# Designing a minibinder against a DUF6593 domain

How can a small helical protein grip a surface where oily side chains lie among charged ones? That was the problem posed by this site on a DUF6593 domain-containing protein from Agaricomycetes incertae sedis. Covering its nonpolar strands and loops meant displacing water, which is costly wherever a polar group is left without a partner. All structures and binding effects described here came from computation, and none was measured.

Target sequence: MINKALPYYLEDRSGLYTGSDFDDIYDRLFLRVARPPGSPMDEPPASLMIYNVGRRASSPRDNRPIQREPAVVLEFGQNATLGRISFVGASTALPMNQYLKKTSLFGGSLVRKFCASNGEEYKWTYKSNSDSAWSCTDSRDYVVAQYTLKSPNKPAFRTSGNMLTINEAHTNLAIEMLASLTIMRHIAAHHL

Starting 63-residue binder: MTITPEEFEALKARPPEDWSDQDYDDVFRFMAENHGPNAFGYSLEELIRLALEYRDRLRAARR

Predicted structure:
Amino acid sequence: MINKALPYYLEDRSGLYTGSDFDDIYDRLFLRVARPPGSPMDEPPASLMIYNVGRRASSPRDNRPIQREPAVVLEFGQNATLGRISFVGASTALPMNQYLKKTSLFGGSLVRKFCASNGEEYKWTYKSNSDSAWSCTDSRDYVVAQYTLKSPNKPAFRTSGNMLTINEAHTNLAIEMLASLTIMRHIAAHHL
Amino acid sequence: MTITPEEFEALKARPPEDWSDQDYDDVFRFMAENHGPNAFGYSLEELIRLALEYRDRLRAARR
Repeated sequence: MINKALPYYLEDRSGLYTGSDFDDIYDRLFLRVARPPGSPMDEPPASLMIYNVGRRASSPRDNRPIQREPAVVLEFGQNATLGRISFVGASTALPMNQYLKKTSLFGGSLVRKFCASNGEEYKWTYKSNSDSAWSCTDSRDYVVAQYTLKSPNKPAFRTSGNMLTINEAHTNLAIEMLASLTIMRHIAAHHL
Repeated sequence: MTITPEEFEALKARPPEDWSDQDYDDVFRFMAENHGPNAFGYSLEELIRLALEYRDRLRAARR
């Protein structure tokens, strides 16, 4: 019997990979993607930071501190080329091309693998159809996270309607899932 | 027959531990209609059950 659990459903407030809040509809996680404080609003951004904000509906019993420093720093290269990713808590950094590797010479730039902090390999794949934008699969091709766009004819209210869904068994990787997705969306936006 | 996006946003302004059983059903039907079936192979009934179990844990923790 496979142990099933409630997935995380992170609503993407803006729909822009360059800045948004990702709030779980069940208030279990709140992540933020933002430019560095005081940075210009130029496109494309030179850097993006990912913060673990905590929960939007904090109570005295749920006093997790809001992280003052980013968990991840994404630094892009000149002319929107790929740059480096830094995991601040682990004091590690590496080139984005080393972090998100193409799967083959012929697979294209929108299918890439990364090794997560749990030692497991995951793969982002872009789907160009109208049903989804990005799927993250494990080494056995099971979907563990997905970024979906708002349905075309459905209205959204105070949110983009886009959603990052993460399997509950992988919620400890939520920051890595958002970081890797953000890089993939940059790759797609700039045709790298 | 699902709730509107405005009703969904208003519901999310309330803590999930305070949602009724109907609220959870409304949320998952809204999600299914607007985002399609979940990618992880759960039925709608399973998702609602798991969400209600989560609510029970939140309510127990507040006592």

Each round applied substitutions to the best design so far and compared the variant with it.

## Round 1

The substitutions were p.Asn34His and p.Phe40Ile. Binder Asn34, in helix 2, touched target Lys154 and made a backbone hydrogen bond with Ser151. Binder Phe40, in the following loop, nestled among target Pro7, Val143 to Ala145 and Thr165 to Asn167.

The variant looked like a much worse binder in the prediction. The binder shifted, His34 lost the hydrogen bond, and Ile40 reached only target Thr165 and Asn167. A branched side chain probably covered this patch less well than a flat ring, though either change could have contributed.

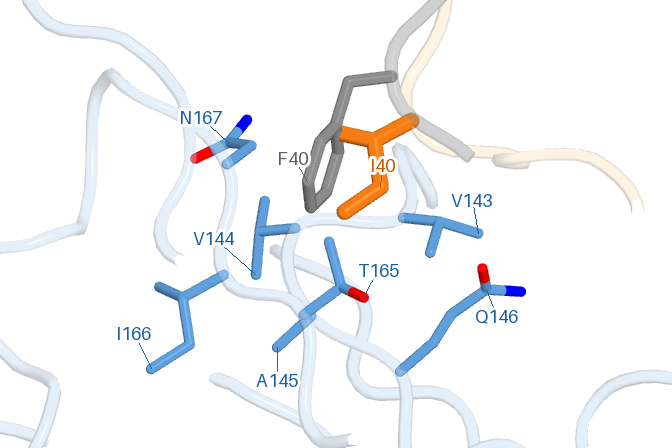
The p.Phe40Ile site near target Val143 to Gln146 and Thr165 to Asn167, with the old side chain gray, the new one orange and target residues blue. Throughout, dashed lines are the polar contacts of just the one model drawn; a bond that most other predictions lack is treated as absent in the text.

## Round 2

Next came p.Lys12Gln and p.Tyr42Gln. Binder Lys12, in helix 1, formed a salt bridge with target Glu11 and touched Ile25. Binder loop residue Tyr42 lay against target Lys4 and Pro7 and hydrogen-bonded to the Ala5 backbone.

This variant was a weaker predicted binder. Gln12 hydrogen-bonded to target Glu11, while Gln42 kept the Ala5 bond but traded Lys4 and Pro7 for Asn3. Hydrogen bonds apparently could not make up for lost charge pairing and ring contact.

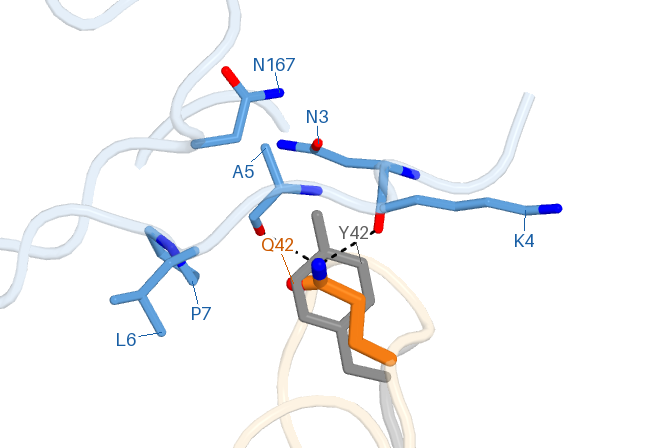
The p.Tyr42Gln site with target Asn3 to Pro7 and Asn167.

## Round 3

Here p.His35Lys accompanied p.Tyr42Leu. Binder His35, in helix 2, rested on target Met163, and Tyr42 still lay by target Lys4, Ala5 and Pro7.

The pair, by prediction, may well have bound far less tightly. The binder settled differently, with Lys35 only grazing target Glu168 and Leu42 finding no lasting partner. Both rings may have helped position it, but their roles were not separated.

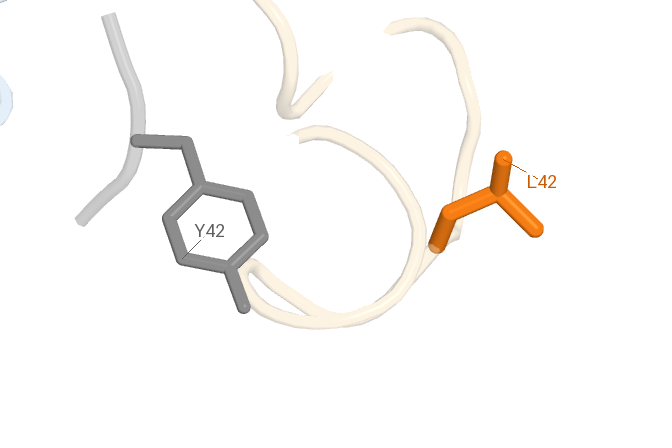
The p.Tyr42Leu site, with the old binder laid onto the new pose and no target residue near enough to draw.

## Round 4

The single substitution p.Glu33Ala removed a helix 2 side chain that lay against target Lys154 and formed a salt bridge with it.

Predicted affinity improved, and the variant became the best design so far. Ala33 made a backbone hydrogen bond with target Lys154. Exposed salt bridges often contribute little because water competes for both charges, but the contacts did not clearly explain the gain.

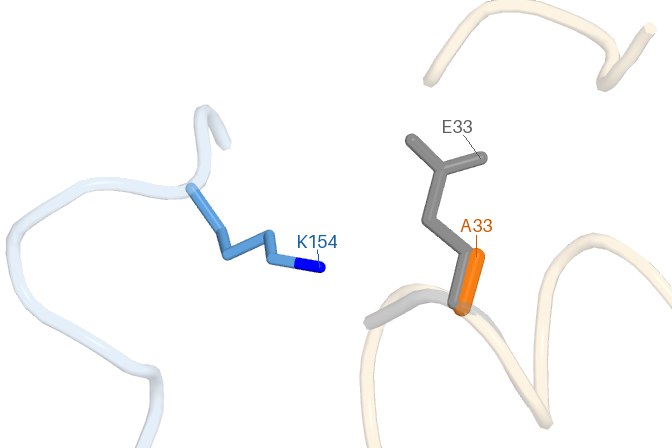
The p.Glu33Ala site beside target Lys154.

## Round 5

This round combined p.Glu9Ile and p.Leu50Phe. Binder Glu9, in helix 1, paired with target Arg13 and touched Phe157, though it sat near the like-charged Glu11. Binder Leu50, in helix 3, contacted target Lys4 and Leu6.

The variant looked like a far poorer binder in the model, which could not place it reliably. Losing the charge pair or crowding helix 3 were both possible causes.

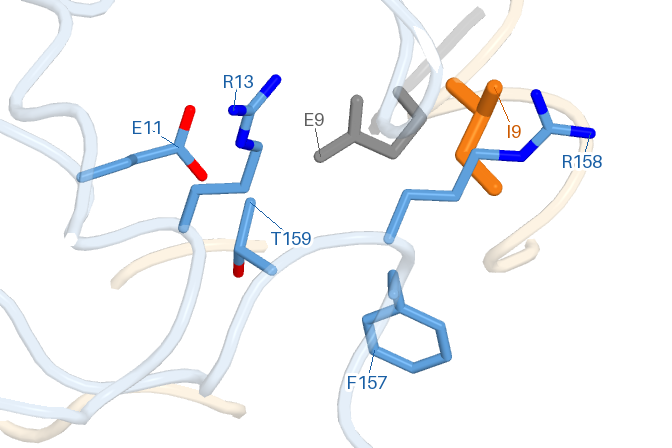
The p.Glu9Ile site with target Glu11, Arg13 and Phe157 to Thr159.

## Round 6

The substitutions were p.Phe8Ala, p.Pro16Asp and p.Ala51Asp. On the binder, Phe8 in helix 1 brushed target Glu11 and Ile25, loop residue Pro16 touched target Tyr26, and Ala51 in helix 3 met target Leu6.

The result was a much weaker predicted binder. Ala8 had no persistent contact, Asp16 stayed against target Tyr26, and Asp51 hydrogen-bonded to that tyrosine instead of touching Leu6. Putting carboxylates beside nonpolar surface probably cost more than the new bond repaid.

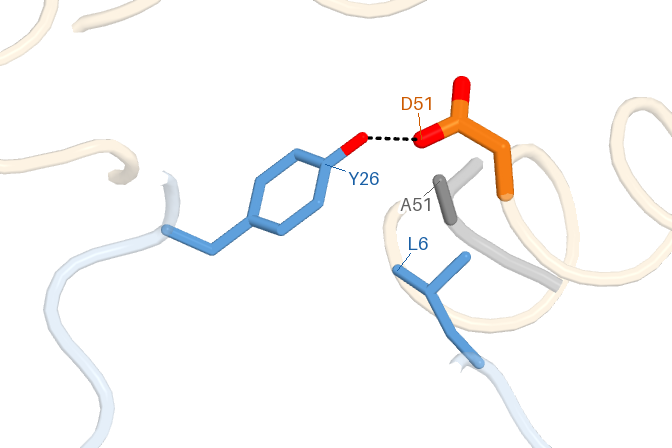
The p.Ala51Asp site with target Leu6 and Tyr26.

## Round 7

Here p.Pro5Val, p.His35Leu and p.Phe40Tyr came together. Binder Pro5, in helix 1, touched target Pro155 and Ala156. Binder His35 met target Met163, and Phe40 occupied its patch around target Pro7 and Thr165.

Computation suggested far looser binding and gave no dependable placement. The added hydroxyl at position 40 may have been hard to accommodate, but any of the changes could have been responsible.

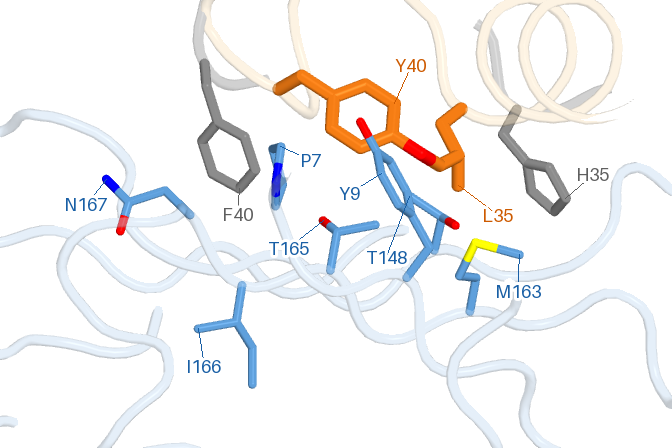
The p.Phe40Tyr and p.His35Leu sites, laid onto the earlier design's pose, near target Pro7, Tyr9, Met163 and Thr165.

## Round 8

Next were p.Lys12Arg, p.Phe40Trp and p.Leu50Ala. Binder Lys12 paired with target Glu11, Phe40 reached across the strands carrying target Ala145 and Thr165, and Leu50 touched target Lys4 and Leu6.

Together they weakened predicted affinity. Arg12 kept the salt bridge and added a hydrogen bond to the target Asp23 backbone. Trp40 retained most of the patch and bonded to the target Val143 backbone, but lost Ala145. Ala50 scarcely reached the target, so lost nonpolar contact may have outweighed the new bonds.

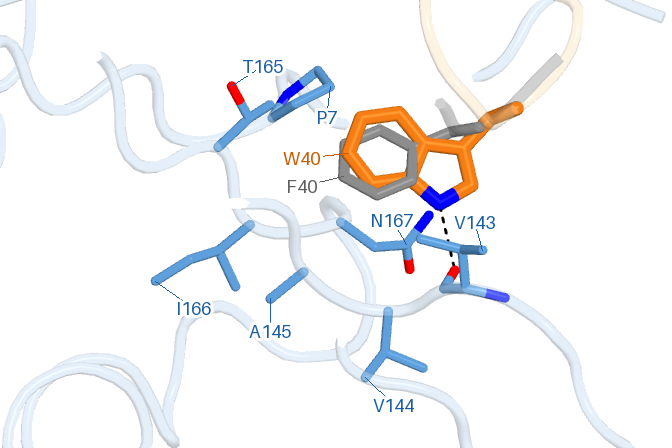
The p.Phe40Trp site with target Pro7, Val143 to Ala145 and Thr165 to Asn167.

## Round 9

The lone substitution p.Phe40Asn replaced the binder ring lodged among target Pro7, Val143 to Ala145 and Thr165 to Asn167.

The variant looked like a much worse binder in the prediction, and no trustworthy complex emerged. This time the effect belonged to position 40 alone. A small polar amide presumably could not replace the ring's broad nonpolar surface, suggesting that Phe40 anchored the interface.

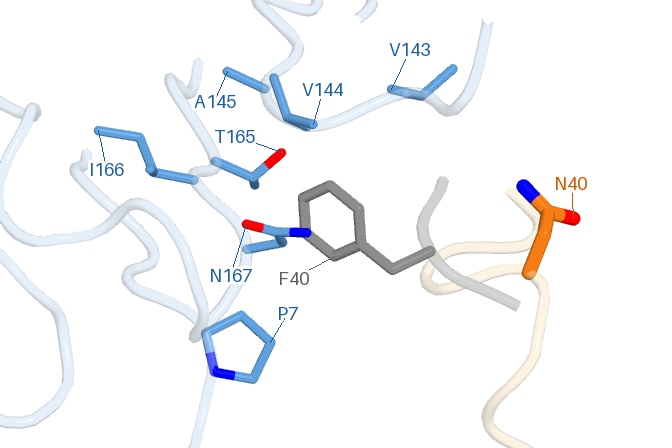
The p.Phe40Asn site, laid onto the earlier design's pose, with target Pro7, Val143 to Ala145 and Thr165 to Asn167.

## Round 10

This round joined p.Lys12Arg, p.Tyr42Leu and p.Leu47Gln. Binder Lys12 met target Glu11 and Ile25. Binder Tyr42 touched target Lys4 and Pro7 and now hydrogen-bonded to Glu168, while Leu47, in helix 3, also touched target Pro7.

This variant was a far weaker binder as modelled. Arg12 kept its salt bridge but approached the positive target residues Arg13 and Arg56. Leu42 retained only target Pro7, and Gln47 left it to hydrogen-bond with target Tyr9. Repulsion and thinner coverage around the proline may both have mattered.

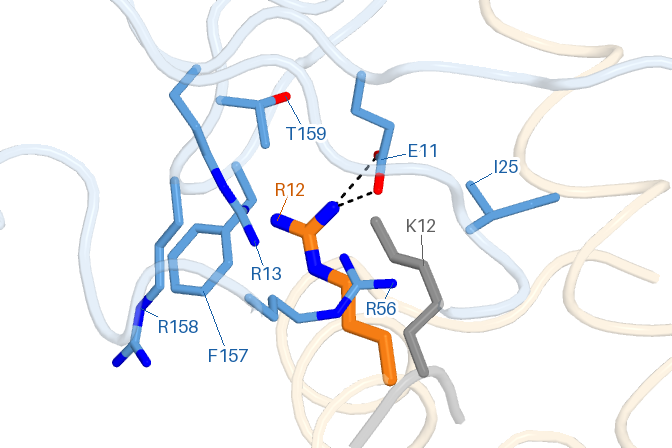
The p.Lys12Arg site with target Glu11, Arg13, Ile25, Arg56 and Phe157 to Thr159.

## Round 11

Both p.Pro5Ala and p.Lys12Glu altered helix 1, where binder Pro5 touched target Pro155 and Ala156, and Lys12 met target Glu11 and Ile25.

The pair may well have bound much less tightly, according to the prediction. Ala5 touched target Phe157 instead, and Glu12 faced target Glu11 with the same charge. Turning attraction into repulsion was a likely cause, although it was not isolated.

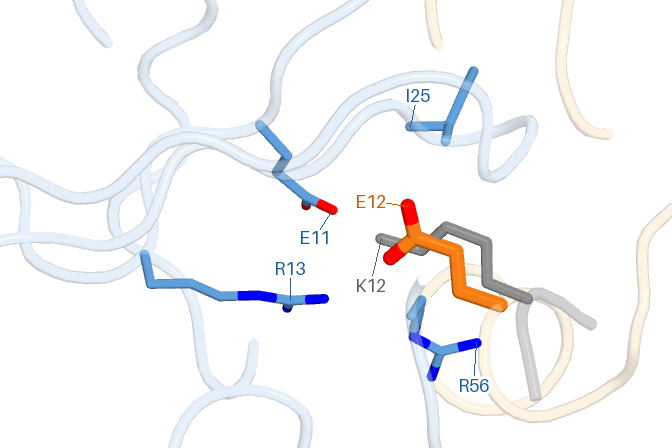
The p.Lys12Glu site with target Glu11, Arg13, Ile25 and Arg56.

## Round 12

The substitutions were p.Glu6Leu and p.Pro16Arg. Binder Glu6, in helix 1, lay against target Phe157, and Pro16 against target Tyr26.

Predicted affinity improved, making this the best design so far. Leu6 kept the Phe157 contact. Arg16 stayed on target Tyr26, formed a salt bridge with Asp27 and hydrogen-bonded to the Ile25 backbone, despite the nearby positive Arg56. Binder Tyr42 and Tyr54 also gained hydrogen bonds to the target backbone, while Glu9 lost its salt bridge. Arginine's reach and charge seemed to suit this acidic loop, though the pair shared the credit.

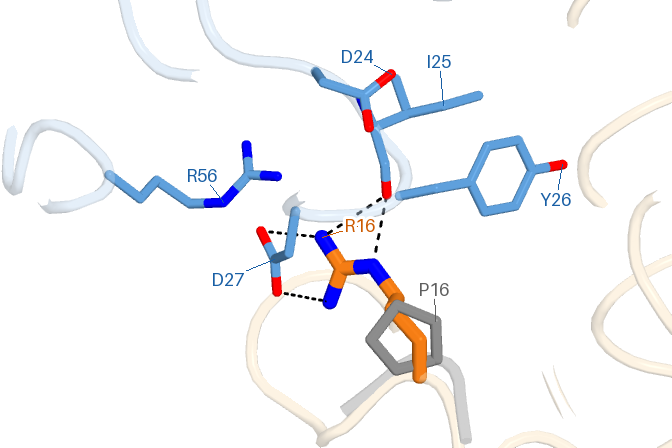
The p.Pro16Arg site with target Asp24 to Asp27 and Arg56.

## Round 13

Next came p.Val27Ile, p.Phe28Asp and p.Tyr54Gln. In binder helix 2, Val27 skimmed target Ile25 and Tyr26, and Phe28 touched target Tyr9 and Tyr26. Binder Tyr54, in helix 3, contacted target Leu6, Tyr26 and Arg28 and bonded to the Tyr26 backbone.

The variant looked like a much poorer binder in the model. Ile27 remained peripheral, Asp28 hydrogen-bonded to target Tyr26, and Gln54 kept only target Arg28, with a hydrogen bond. Stripping aromatic rings from around Tyr26 probably cost more than these bonds returned.

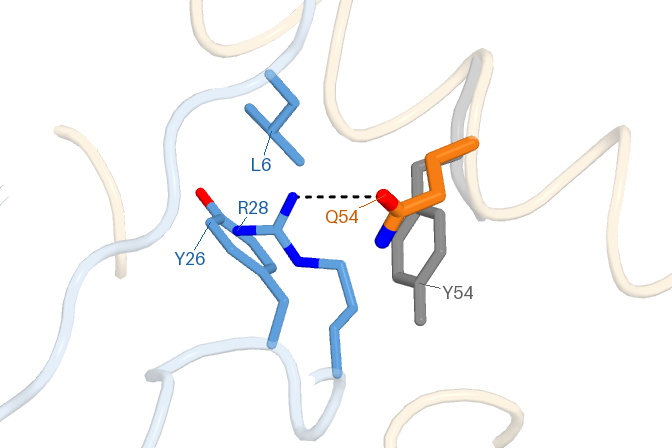
The p.Tyr54Gln site with target Leu6, Tyr26 and Arg28.

## Round 14

The reversion p.Arg16Pro removed the binder side chain that engaged target Ile25, Tyr26 and Asp27, while leaving binder Leu6 in place.

This variant was a far weaker predicted binder. Pro16 touched target Tyr26 and Asp27 but offered neither charge nor a hydrogen-bond donor, and binder Tyr42 and Tyr54 lost their bonds to the target backbone. This isolated the value of Arg16 and suggested that it drove the gain in round 12.

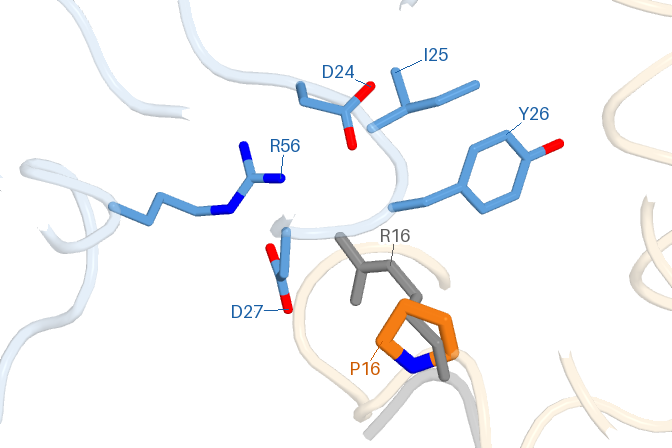
The p.Arg16Pro site with target Asp24 to Asp27 and Arg56.

## Round 15

This round combined p.Leu6Glu, p.Tyr24Trp and p.Ala33Glu. Binder Leu6 touched target Phe157, Tyr24 in helix 2 lay against target Tyr26, and Ala33 now only grazed target Lys154.

The prediction suggested tighter binding, and this became the best design so far. Glu6 and Trp24 kept their predecessors' partners, while binder Glu33 and Glu9 regained salt bridges with target Lys154 and Arg13. The larger ring may have covered Tyr26 better, but it was never tried alone. Given round 4, the restored Glu33 could not simply be credited either.

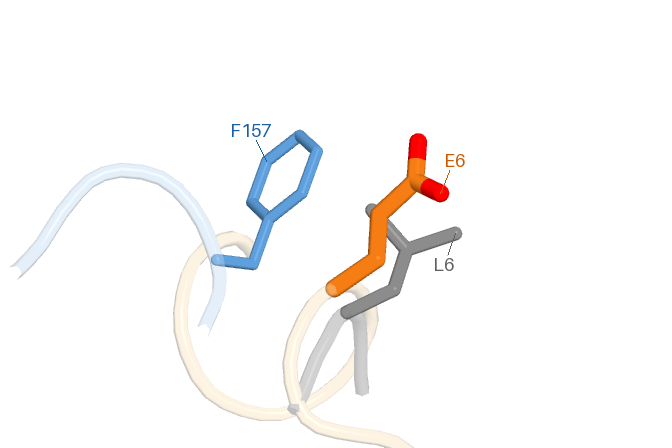
The p.Leu6Glu site beside target Phe157.

## Round 16

Here p.Lys12Tyr accompanied p.Phe40Val. Binder Lys12 paired with target Glu11 near Arg56, and Phe40 still sat among target Pro7, Ala145, Thr165 and their neighbors.

Predicted affinity fell steeply, and the binder could not be placed with any certainty. The variant lacked both the charge at position 12 and the ring at position 40, either of which might have explained the loss.

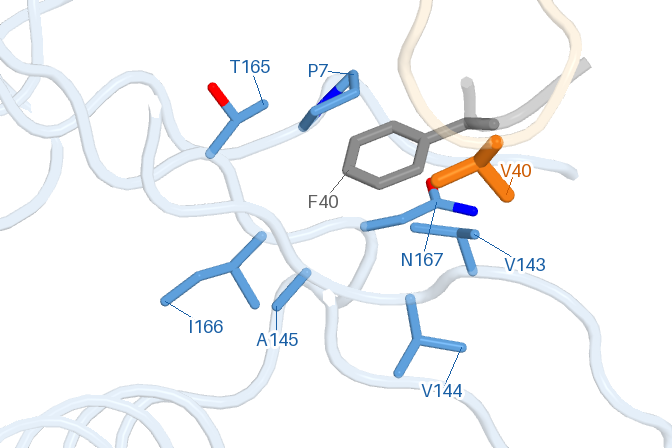
The p.Phe40Val site, laid onto the earlier design's pose, with target Pro7, Val143 to Ala145 and Thr165 to Asn167.

## Round 17

The substitutions were p.Glu33Asp and p.Ala39Leu. Binder Glu33 paired with target Lys154, and loop residue Ala39 touched target Val143.

The variant looked like neither a better nor a worse binder in the prediction, and was not carried forward. Asp33 barely reached target Lys154, and Leu39 made no consistent contact, suggesting that both original contacts were dispensable.

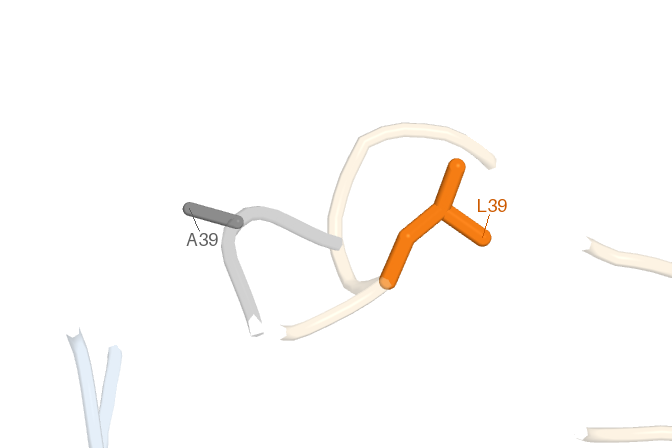
The p.Ala39Leu site, with the old binder laid onto the new pose and no target residue near enough to draw.

## What the predictions favored

The best design overall came from round 15. It had a confidently modelled interface and was predicted to bind far better than the start, from which it differed only by p.Pro16Arg and p.Tyr24Trp.

Final binder: MTITPEEFEALKARPREDWSDQDWDDVFRFMAENHGPNAFGYSLEELIRLALEYRDRLRAARR

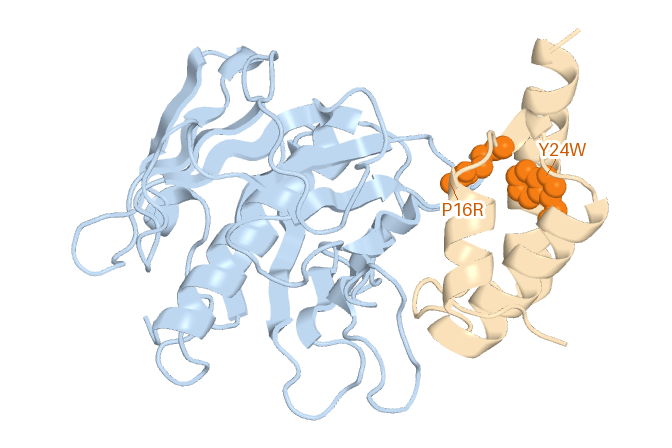
The final complex, with the target pale blue, the binder pale orange and side chains that differ from the start as orange spheres.

The clearest predicted preferences were at binder positions 40 and 16. Position 40 favored phenylalanine against target Pro7 and the neighboring strands, and every variant replacing it fared worse. Position 16 favored arginine, able to pair with target Asp27 and bond to the Ile25 backbone.

Evidence from combined substitutions was less certain. It favored binder aromatics at 24, 28 and 54 around target Tyr26, nonpolar residues at 47, 50 and 51 over target Leu6 and Pro7, Tyr42 beside that proline, His35 against target Met163, and Lys12 opposite target Glu11. Binder positions 6, 33 and 39 appeared more forgiving.

The predictions argued against shrinking the ring at position 40, placing another negative charge opposite target Glu11, and trading nonpolar contact for isolated hydrogen bonds.